# A minibinder against a SKP1-like protein

The target is a SKP1-like protein from Mesangiospermae.

Target sequence: MATEKKMITLKSADGEIFEVEEAVALESQTIKHMAEDDCVDNAIPLPNVESHVLAKVIEYCRKHVELAANDENKDTVKEFNDDFVNEIKADQSVLFDTILAANYLNIKSLLDLTCQTVADMIKGKAPEEIRKTFNIHNDFTPEEEAEIRKENEWAFE

Starting binder, 66 residues: MKFSEYQIEIAKEVALLLLKLKGKNPAGLDLAEKIFKLIEEGESEEMKELIKKGFKIFEKRYKKLQ

In silico complex, binder last:
């Protein structure tokens, strides 16, 4: 291996292989630590991240490495981030899986971006709008609702 | 008061949403707390109190599902 660009091989939970530039992979502190402990040039297994989610994570990391290398202004970074979150929030299973992946892989900027996305989707909305947005059904038991009322009875005088 | 019932419903909806993060993942509670604190930012003290109660409800349900 006499190239100037080192590649890291990642294996998703469902067994798909990803070859990524070292700089991109090292955006993840988890991968960084695993690579430092590995004495052999083997695929790094990521047992908690499915391939379709890992592809989105790599896309984010690769673009941010690219934007940082080119000293891109804040507007260009914001435009990418806005487009990225708009895409993943269209499928909430992908959005939540991306949050979990960013946390597992310890990619702080992605974790902050995706958690803020969920918060923004909730803030200022009525309960019916939140249910519609996330296709949620109320499953609180009568006991749980009664407990909520008991904790707030001073507000219902 | 109708808006008091509305505030309780918001707490329930937020808690139900955050149950999607619950899984068996030990970080699920920490992630839910992070999101709840982001929701609190810029809200009135009355709304912050309701959001905190929503997190408490989520936390109770999370522990029941362990």
């Amino acid at each position: 291996m006499a190239t100037e660009k080192k590649m890291i091989t990642l294996k998703s939970a469902d067994g798909e292989i990803f070859e990524v530039e070292e700089a991109v992979a090292l955006e993840s502190q988890t991968i960084k630590h695993m690579a430092e402990d590995d004495c052999v040039d083997n695929a790094i297994p990521l047992p908690n991240v499915e391939s379709h989610v890992l592809a989105k994570v790599i896309e984010y990391c690769r673009k941010h490495v690219e934007l940082a290398a080119n000293d891109e202004n804040k507007d260009t970074v914001k435009e990418f981030n806005d487009d990225f979150v708009n895409e993943i929030k269209a499928d909430q299973s992908v959005l939540f899986d991306t949050i979990l992946a960013a946390n597992y892989l310890n990619i702080k900027s992605l974790l902050d971006l995706t958690c803020q996305t969920v918060a923004d989707m909730i803030k200022g909305k009525a309960p019916e709008e939140i249910r519609k947005t996330f296709n949620i059904h109320n499953d609180f038991t009568p006991e749980e609702e009664a407990e909520i009322r008991k904790e707030n009875e001073w507000a219902f005088e | 008061m109708k808006f008091s019932e509305y505030q309780i419903e918001i707490a329930k909806e937020v808690a139900l949403l955050l149950l999607k993060l619950k899984g068996k993942n030990p970080a699920g509670l920490d992630l839910a707390e992070k999101i709840f604190k982001l929701i609190e930012e810029g809200e009135s003290e009355e709304m912050k109190e309701l959001i905190k109660k929503g997190f408490k409800i989520f936390e109770k349900r999370y522990k029941k599902l362990q």

Every structure and every effect on binding described here comes from computation, not experiment.

## Helix 3 and the N-terminus

The first round swaps binder Ile57 to Phe, and the variant roughly ties with the start on predicted affinity. From helix 3, both side chains rest on target Phe140 and Ile148. The ring also reaches target Glu144, but binder Lys53 loses its hydrogen bond to target Asn152. The extra bulk brings no evident benefit, and Ile57 stays.

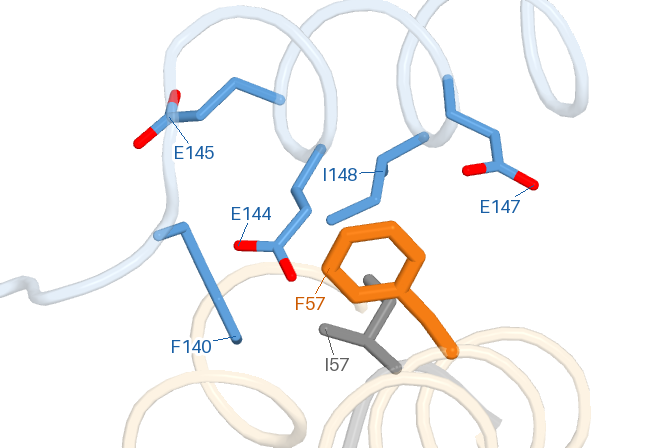
Ile57 to Phe near target Phe140, Glu144 and Ile148, with the old side chain gray, the new one orange and target residues blue. Only one of the repeated predictions is pictured each time, with dashes for its possible hydrogen bonds; the description keeps to bonds found in a majority of the models.

With binder Met1 to Ser, the design is predicted to bind more strongly than the start. Methionine has no settled partner, while serine only grazes target Phe156 and Glu157, and binder Lys53 stops packing against target Asn152. These contacts do not explain the gain. The variant becomes the current lead.

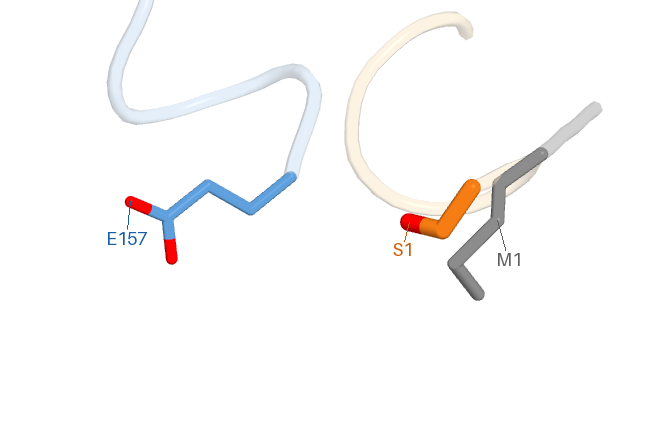
Met1 to Ser, with target Glu157.

## Along the helices

Think of binder Tyr6 to Leu plus Leu38 to Gln as a large downgrade to predicted binding. In the current lead, Tyr6 lies against target Pro127, and Leu38 against target Cys115 and Gln116. The variant cannot be placed reliably on the target, so its contacts are unknown. Either losing the ring or making a packing residue polar could be responsible, and neither swap is kept.

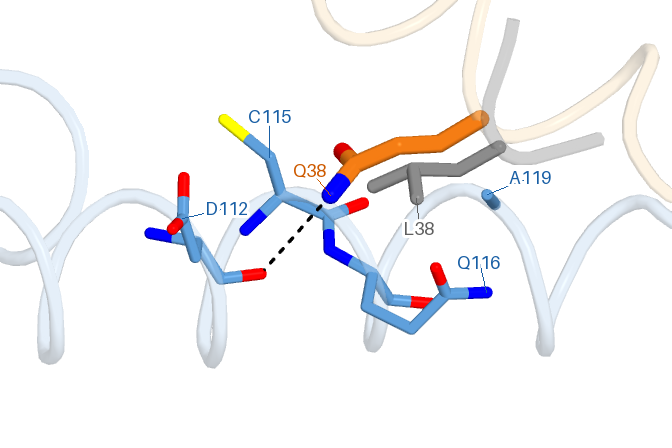
Leu38 to Gln, with target Asp112, Cys115, Gln116 and Ala119.

Following binder Lys20 to Val in helix 1, predicted binding is reduced. Lysine leans on target Phe96 and hydrogen-bonds to the backbone of target Phe134. Valine preserves the packing but has no side-chain donor, which probably explains the loss. A new contact between binder Phe3 and target Trp154 does not compensate.

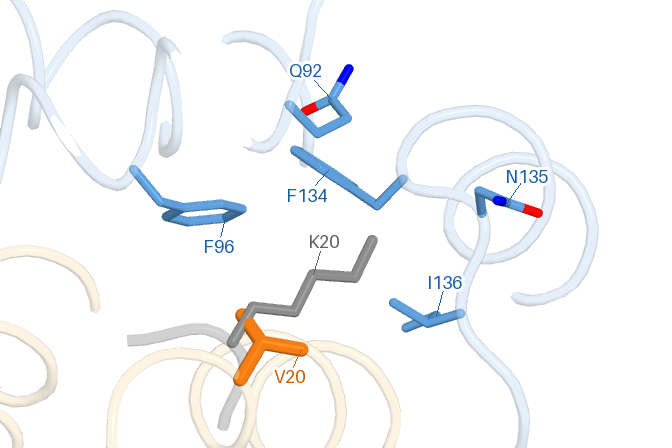
Lys20 to Val, with target Phe96, Phe134 and Asn135.

I'd call the next round, binder Glu13 to Thr with Lys53 to Leu, a predicted winner. Thr13 stays against target Pro127 and Ile130 and replaces a salt bridge to target Arg131 with a hydrogen bond. Where Lys53 meets only target Trp154, leucine also covers Asn152 and Ala155, and binder Phe3 gains packing and a backbone hydrogen bond with that alanine. Better nonpolar packing here may help, although the effects of the swaps cannot be separated. Both enter the current lead.

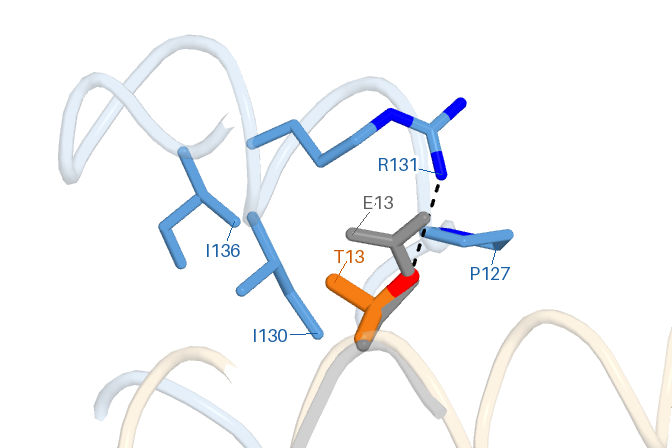
Glu13 to Thr, with target Pro127, Ile130 and Arg131.

Against the current lead, binder Ile39 to Met loses heavily on predicted affinity. Isoleucine, in helix 2, fits against target Ala119, Ile122 and Lys123, whereas methionine finds no lasting contact. The binder shifts, and its Thr13, Val14 and Leu16 lose interactions too. This suggests that the compact, branched side chain helps seat the whole binder.

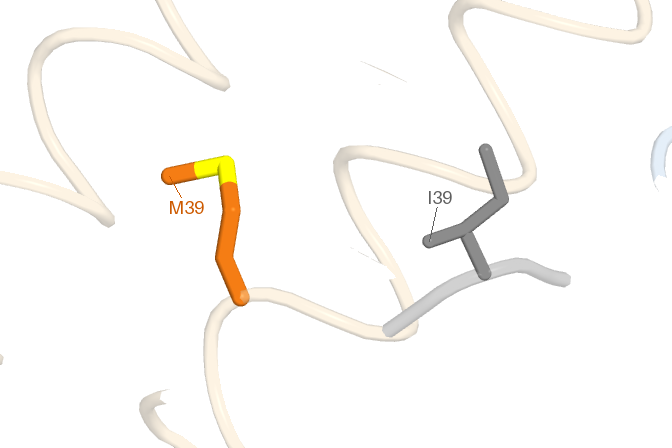
Ile39 to Met, with the old binder laid onto the new pose and no target residue near enough to draw.

## The N-terminal loop and helix 2

The variant carrying binder Lys2 to Asn is expected to bind far less strongly than the current lead. Lysine lies along target Glu157, while the shorter, neutral asparagine merely brushes Asn152, Glu153 and Glu157. Binder Phe3 moves onto target Asn152 and Phe156, giving up its backbone bond to Ala155, and binder Ile8 leaves Phe156. The cost plausibly comes from this rearranged grip on the target's tail.

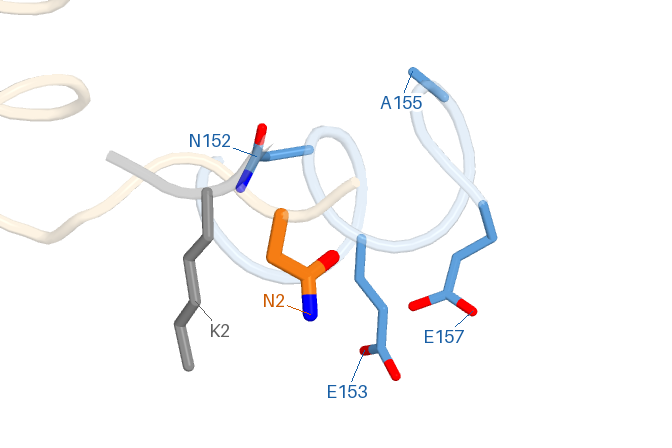
Lys2 to Asn, with target Asn152, Glu153, Ala155 and Glu157.

Binder Leu31 to Tyr counts as a downgrade to modelled binding. Both residues meet target Ile99 and Asn103, but tyrosine trades target Leu111 for Leu100. Elsewhere, binder Val14 and Leu17 lose packing and Lys64 loses a salt bridge, though Lys20 gains a hydrogen bond. The larger ring may disturb how the helices settle, and Leu31 is retained.

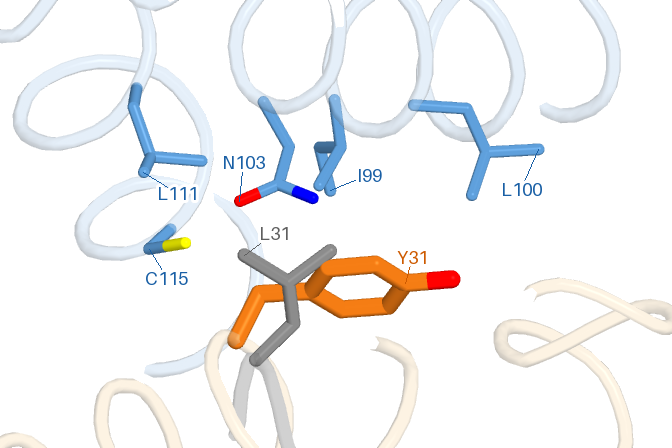
Leu31 to Tyr, with target Ile99, Leu100, Asn103 and Leu111.

## Facing the target's C-terminal region

After binder Leu16 to Gly and Lys60 to His, computed binding is reduced. Leucine covers target Ile136, Asn138 and Phe140, whereas glycine, which also tends to destabilize helices, scarcely reaches Ile136. Histidine makes hydrogen bonds to target Glu147 and Glu151 where lysine makes salt bridges. Lost packing, weaker charge pairing or both could account for the result, and the pair is dropped.

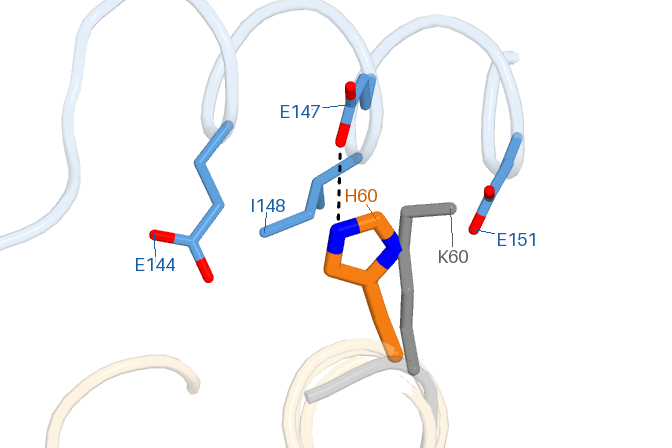
Lys60 to His, with target Glu147, Ile148 and Glu151.

I'd call binder Ile8 to Thr a loser for predicted binding. This helix 1 position touches target Phe156 either way, but threonine offers the ring less nonpolar surface, a likely reason for the decline. Binder Val14 also leaves target Ile122, and gains elsewhere, including a salt bridge from binder Glu5 to target Arg149, do not make up the difference.

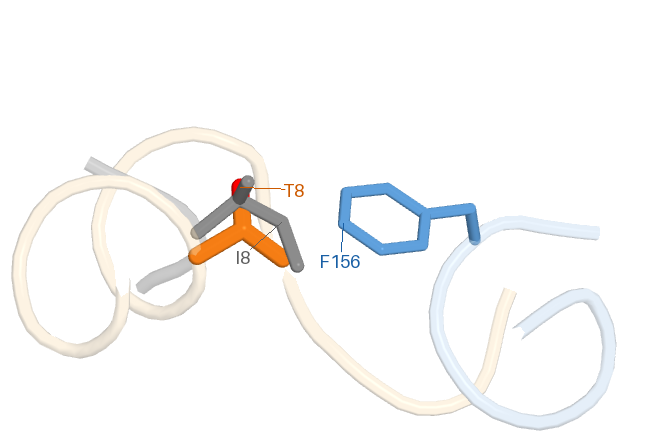
Ile8 to Thr, with target Phe156.

Against the current lead, binder Lys12 to Met loses on predicted affinity. Methionine reproduces lysine's packing against target Phe140 and Glu145 but cannot form its salt bridge to the glutamate. That points to the value of the charge, although binder Val14 again parts from target Ile122.

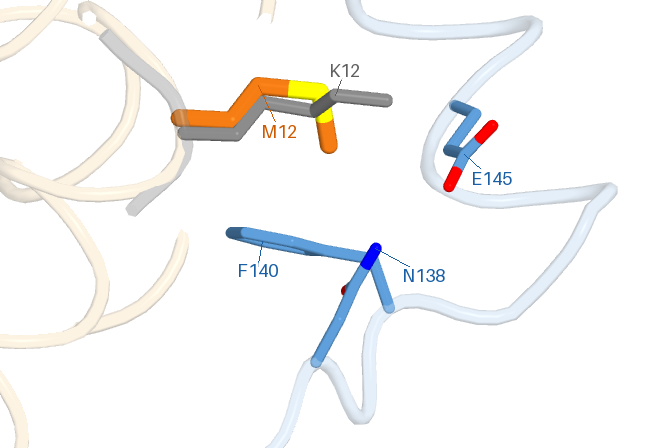
Lys12 to Met, with target Asn138, Phe140 and Glu145.

## The contact faces of helices 1 and 2

With binder Ile10 to Val and Leu38 to Thr, the design is predicted to bind far less strongly than the current lead. Valine still meets target Pro127. Threonine keeps target Gln116 but exchanges Cys115 for Ala119, while binder Leu31 and Ile35 lose target Leu111 and Val118, respectively. Both rounds that make position 38 polar fare badly, suggesting a need for nonpolar packing, but neither tests that position alone.

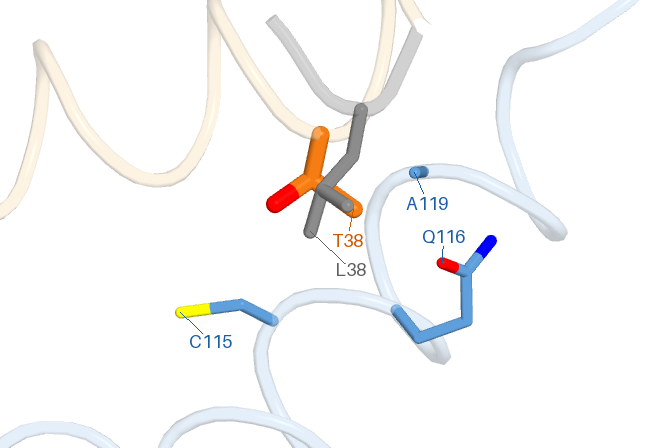
Leu38 to Thr, with target Cys115, Gln116 and Ala119.

Think of binder Lys12 to Leu as a large downgrade to expected binding. Leucine holds target Phe140 but loses both packing and the salt bridge with Glu145. Binder Val14, Leu17 and Lys60 also shed contacts. Since methionine costs less, reach as well as charge seems to matter, and Lys12 stays.

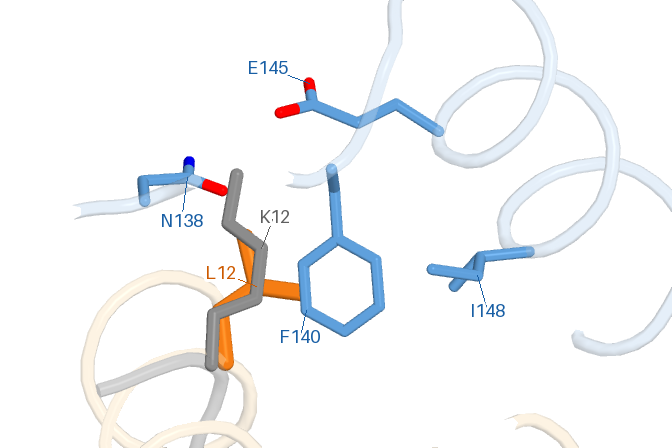
Lys12 to Leu, with target Phe140, Glu145 and Ile148.

Following binder Lys22 to Phe, predicted binding is enhanced. Lysine has no stable partner at this end of helix 1, whereas phenylalanine settles against target Ile99 and Leu100, probably burying more nonpolar surface. Binder Lys20 adds a hydrogen bond to the backbone of target Asn135 and packing against Ile136. Binder Leu17 and Lys20 release target Phe96, and binder Leu31 releases target Ile99. Phe22 joins the current lead.

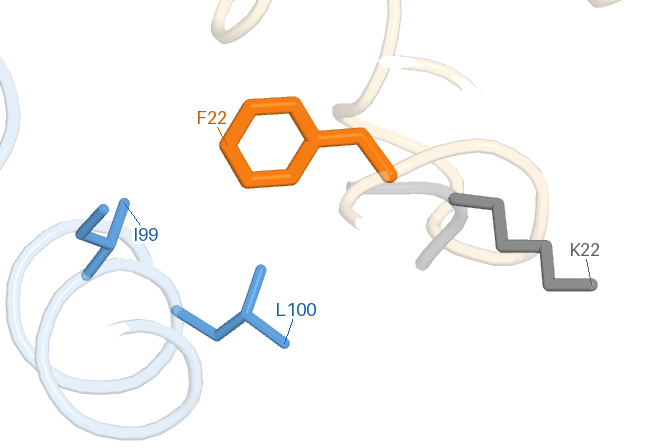
Lys22 to Phe, with target Ile99 and Leu100.

## Around target Pro127 and the tail

I'd call binder Ile10 to Leu about neutral for predicted binding. Both isomers rest on target Pro127, which seems to tolerate either shape, while binder Ser1 replaces Lys2 against target Phe156. The current lead keeps Ile10.

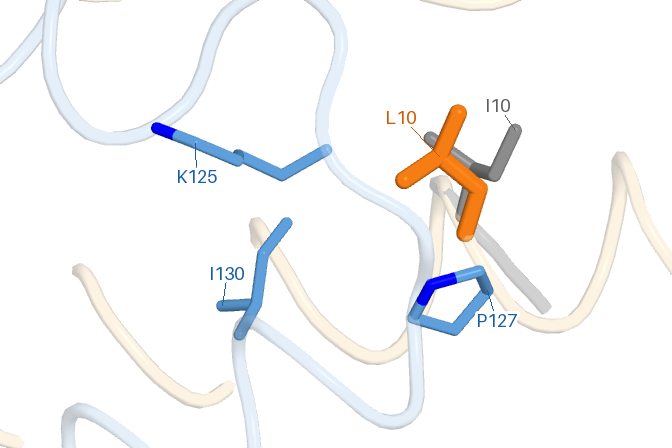
Ile10 to Leu, with target Lys125, Pro127 and Ile130.

Against the current lead, binder Phe3 to His with Thr13 to Tyr roughly ties on predicted affinity. Position 3 leaves target Trp154 and Ala155, moving its packing and backbone hydrogen bond to Asn152. Tyr13 gives up target Pro127 and the hydrogen bond to Arg131, but spreads across Ile130, Arg131, Ile136 and Asn138. Binder Glu5 gains a salt bridge as Glu9 loses one. Gains and losses may cancel, and neither swap is carried forward.

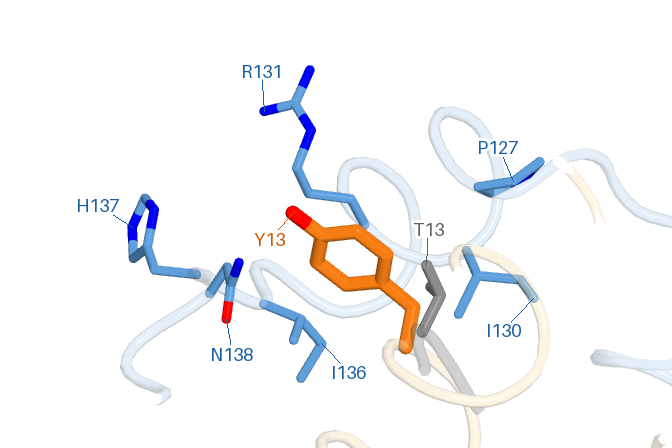
Thr13 to Tyr, with target Ile130, Arg131, Ile136 and Asn138.

The variant with binder Lys2 to Arg is expected to bind about as strongly as the current lead. Lysine now rests on target Phe156, while arginine lies against Glu157 and hydrogen-bonds to its backbone. Set beside the asparagine result, this suggests that a long, positive side chain suits the target's acidic tail. Lys2 remains.

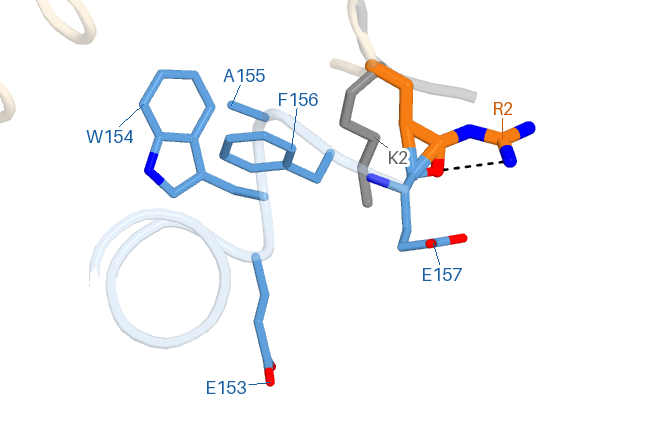
Lys2 to Arg, with target Glu153 through Glu157.

## The whole interface

The best design of the series carries Met1 to Ser, Glu13 to Thr, Lys22 to Phe and Lys53 to Leu. It is predicted to bind far more strongly than the start, and its interface is modelled with confidence.

Final binder: SKFSEYQIEIAKTVALLLLKLFGKNPAGLDLAEKIFKLIEEGESEEMKELIKLGFKIFEKRYKKLQ

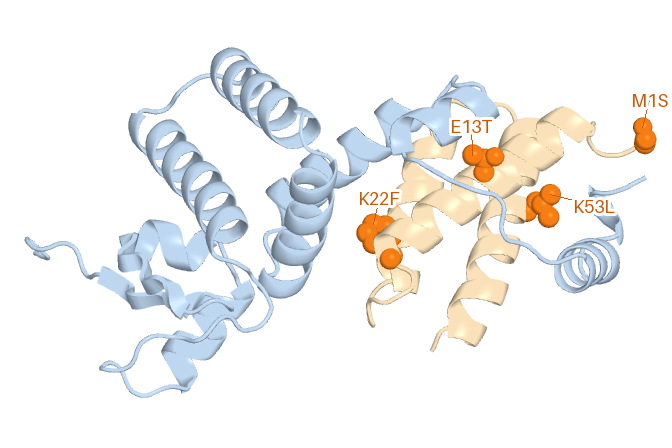
The final complex, with the target pale blue, the binder pale orange and side chains that differ from the start as orange spheres.

The predictions favor a broad nonpolar face across binder helices 1 and 2: a branched Ile39 against target Ala119 and Ile122, Phe22 against target Ile99 and Leu100, and Ile8 against target Phe156. Leucine is preferred to tyrosine at binder position 31. It also appears suitable at 16, 38 and 53, though that evidence comes from paired swaps.

Around this face, the predictions favor long, positive side chains: binder Lys12 for target Glu145, Lys20 for the target backbone at Phe134 and Asn135, lysine or arginine at position 2 for the target's tail, and possibly Lys60 for target Glu147 and Glu151. Serine is preferred to methionine at binder position 1, while position 10 accepts isoleucine or leucine and position 57 isoleucine or phenylalanine. They argue against methionine at 39, asparagine at 2, nonpolar replacements for the lysines at 12 and 20, and smaller or polar side chains where Ile8, and probably Leu16 and Leu38, meet the target.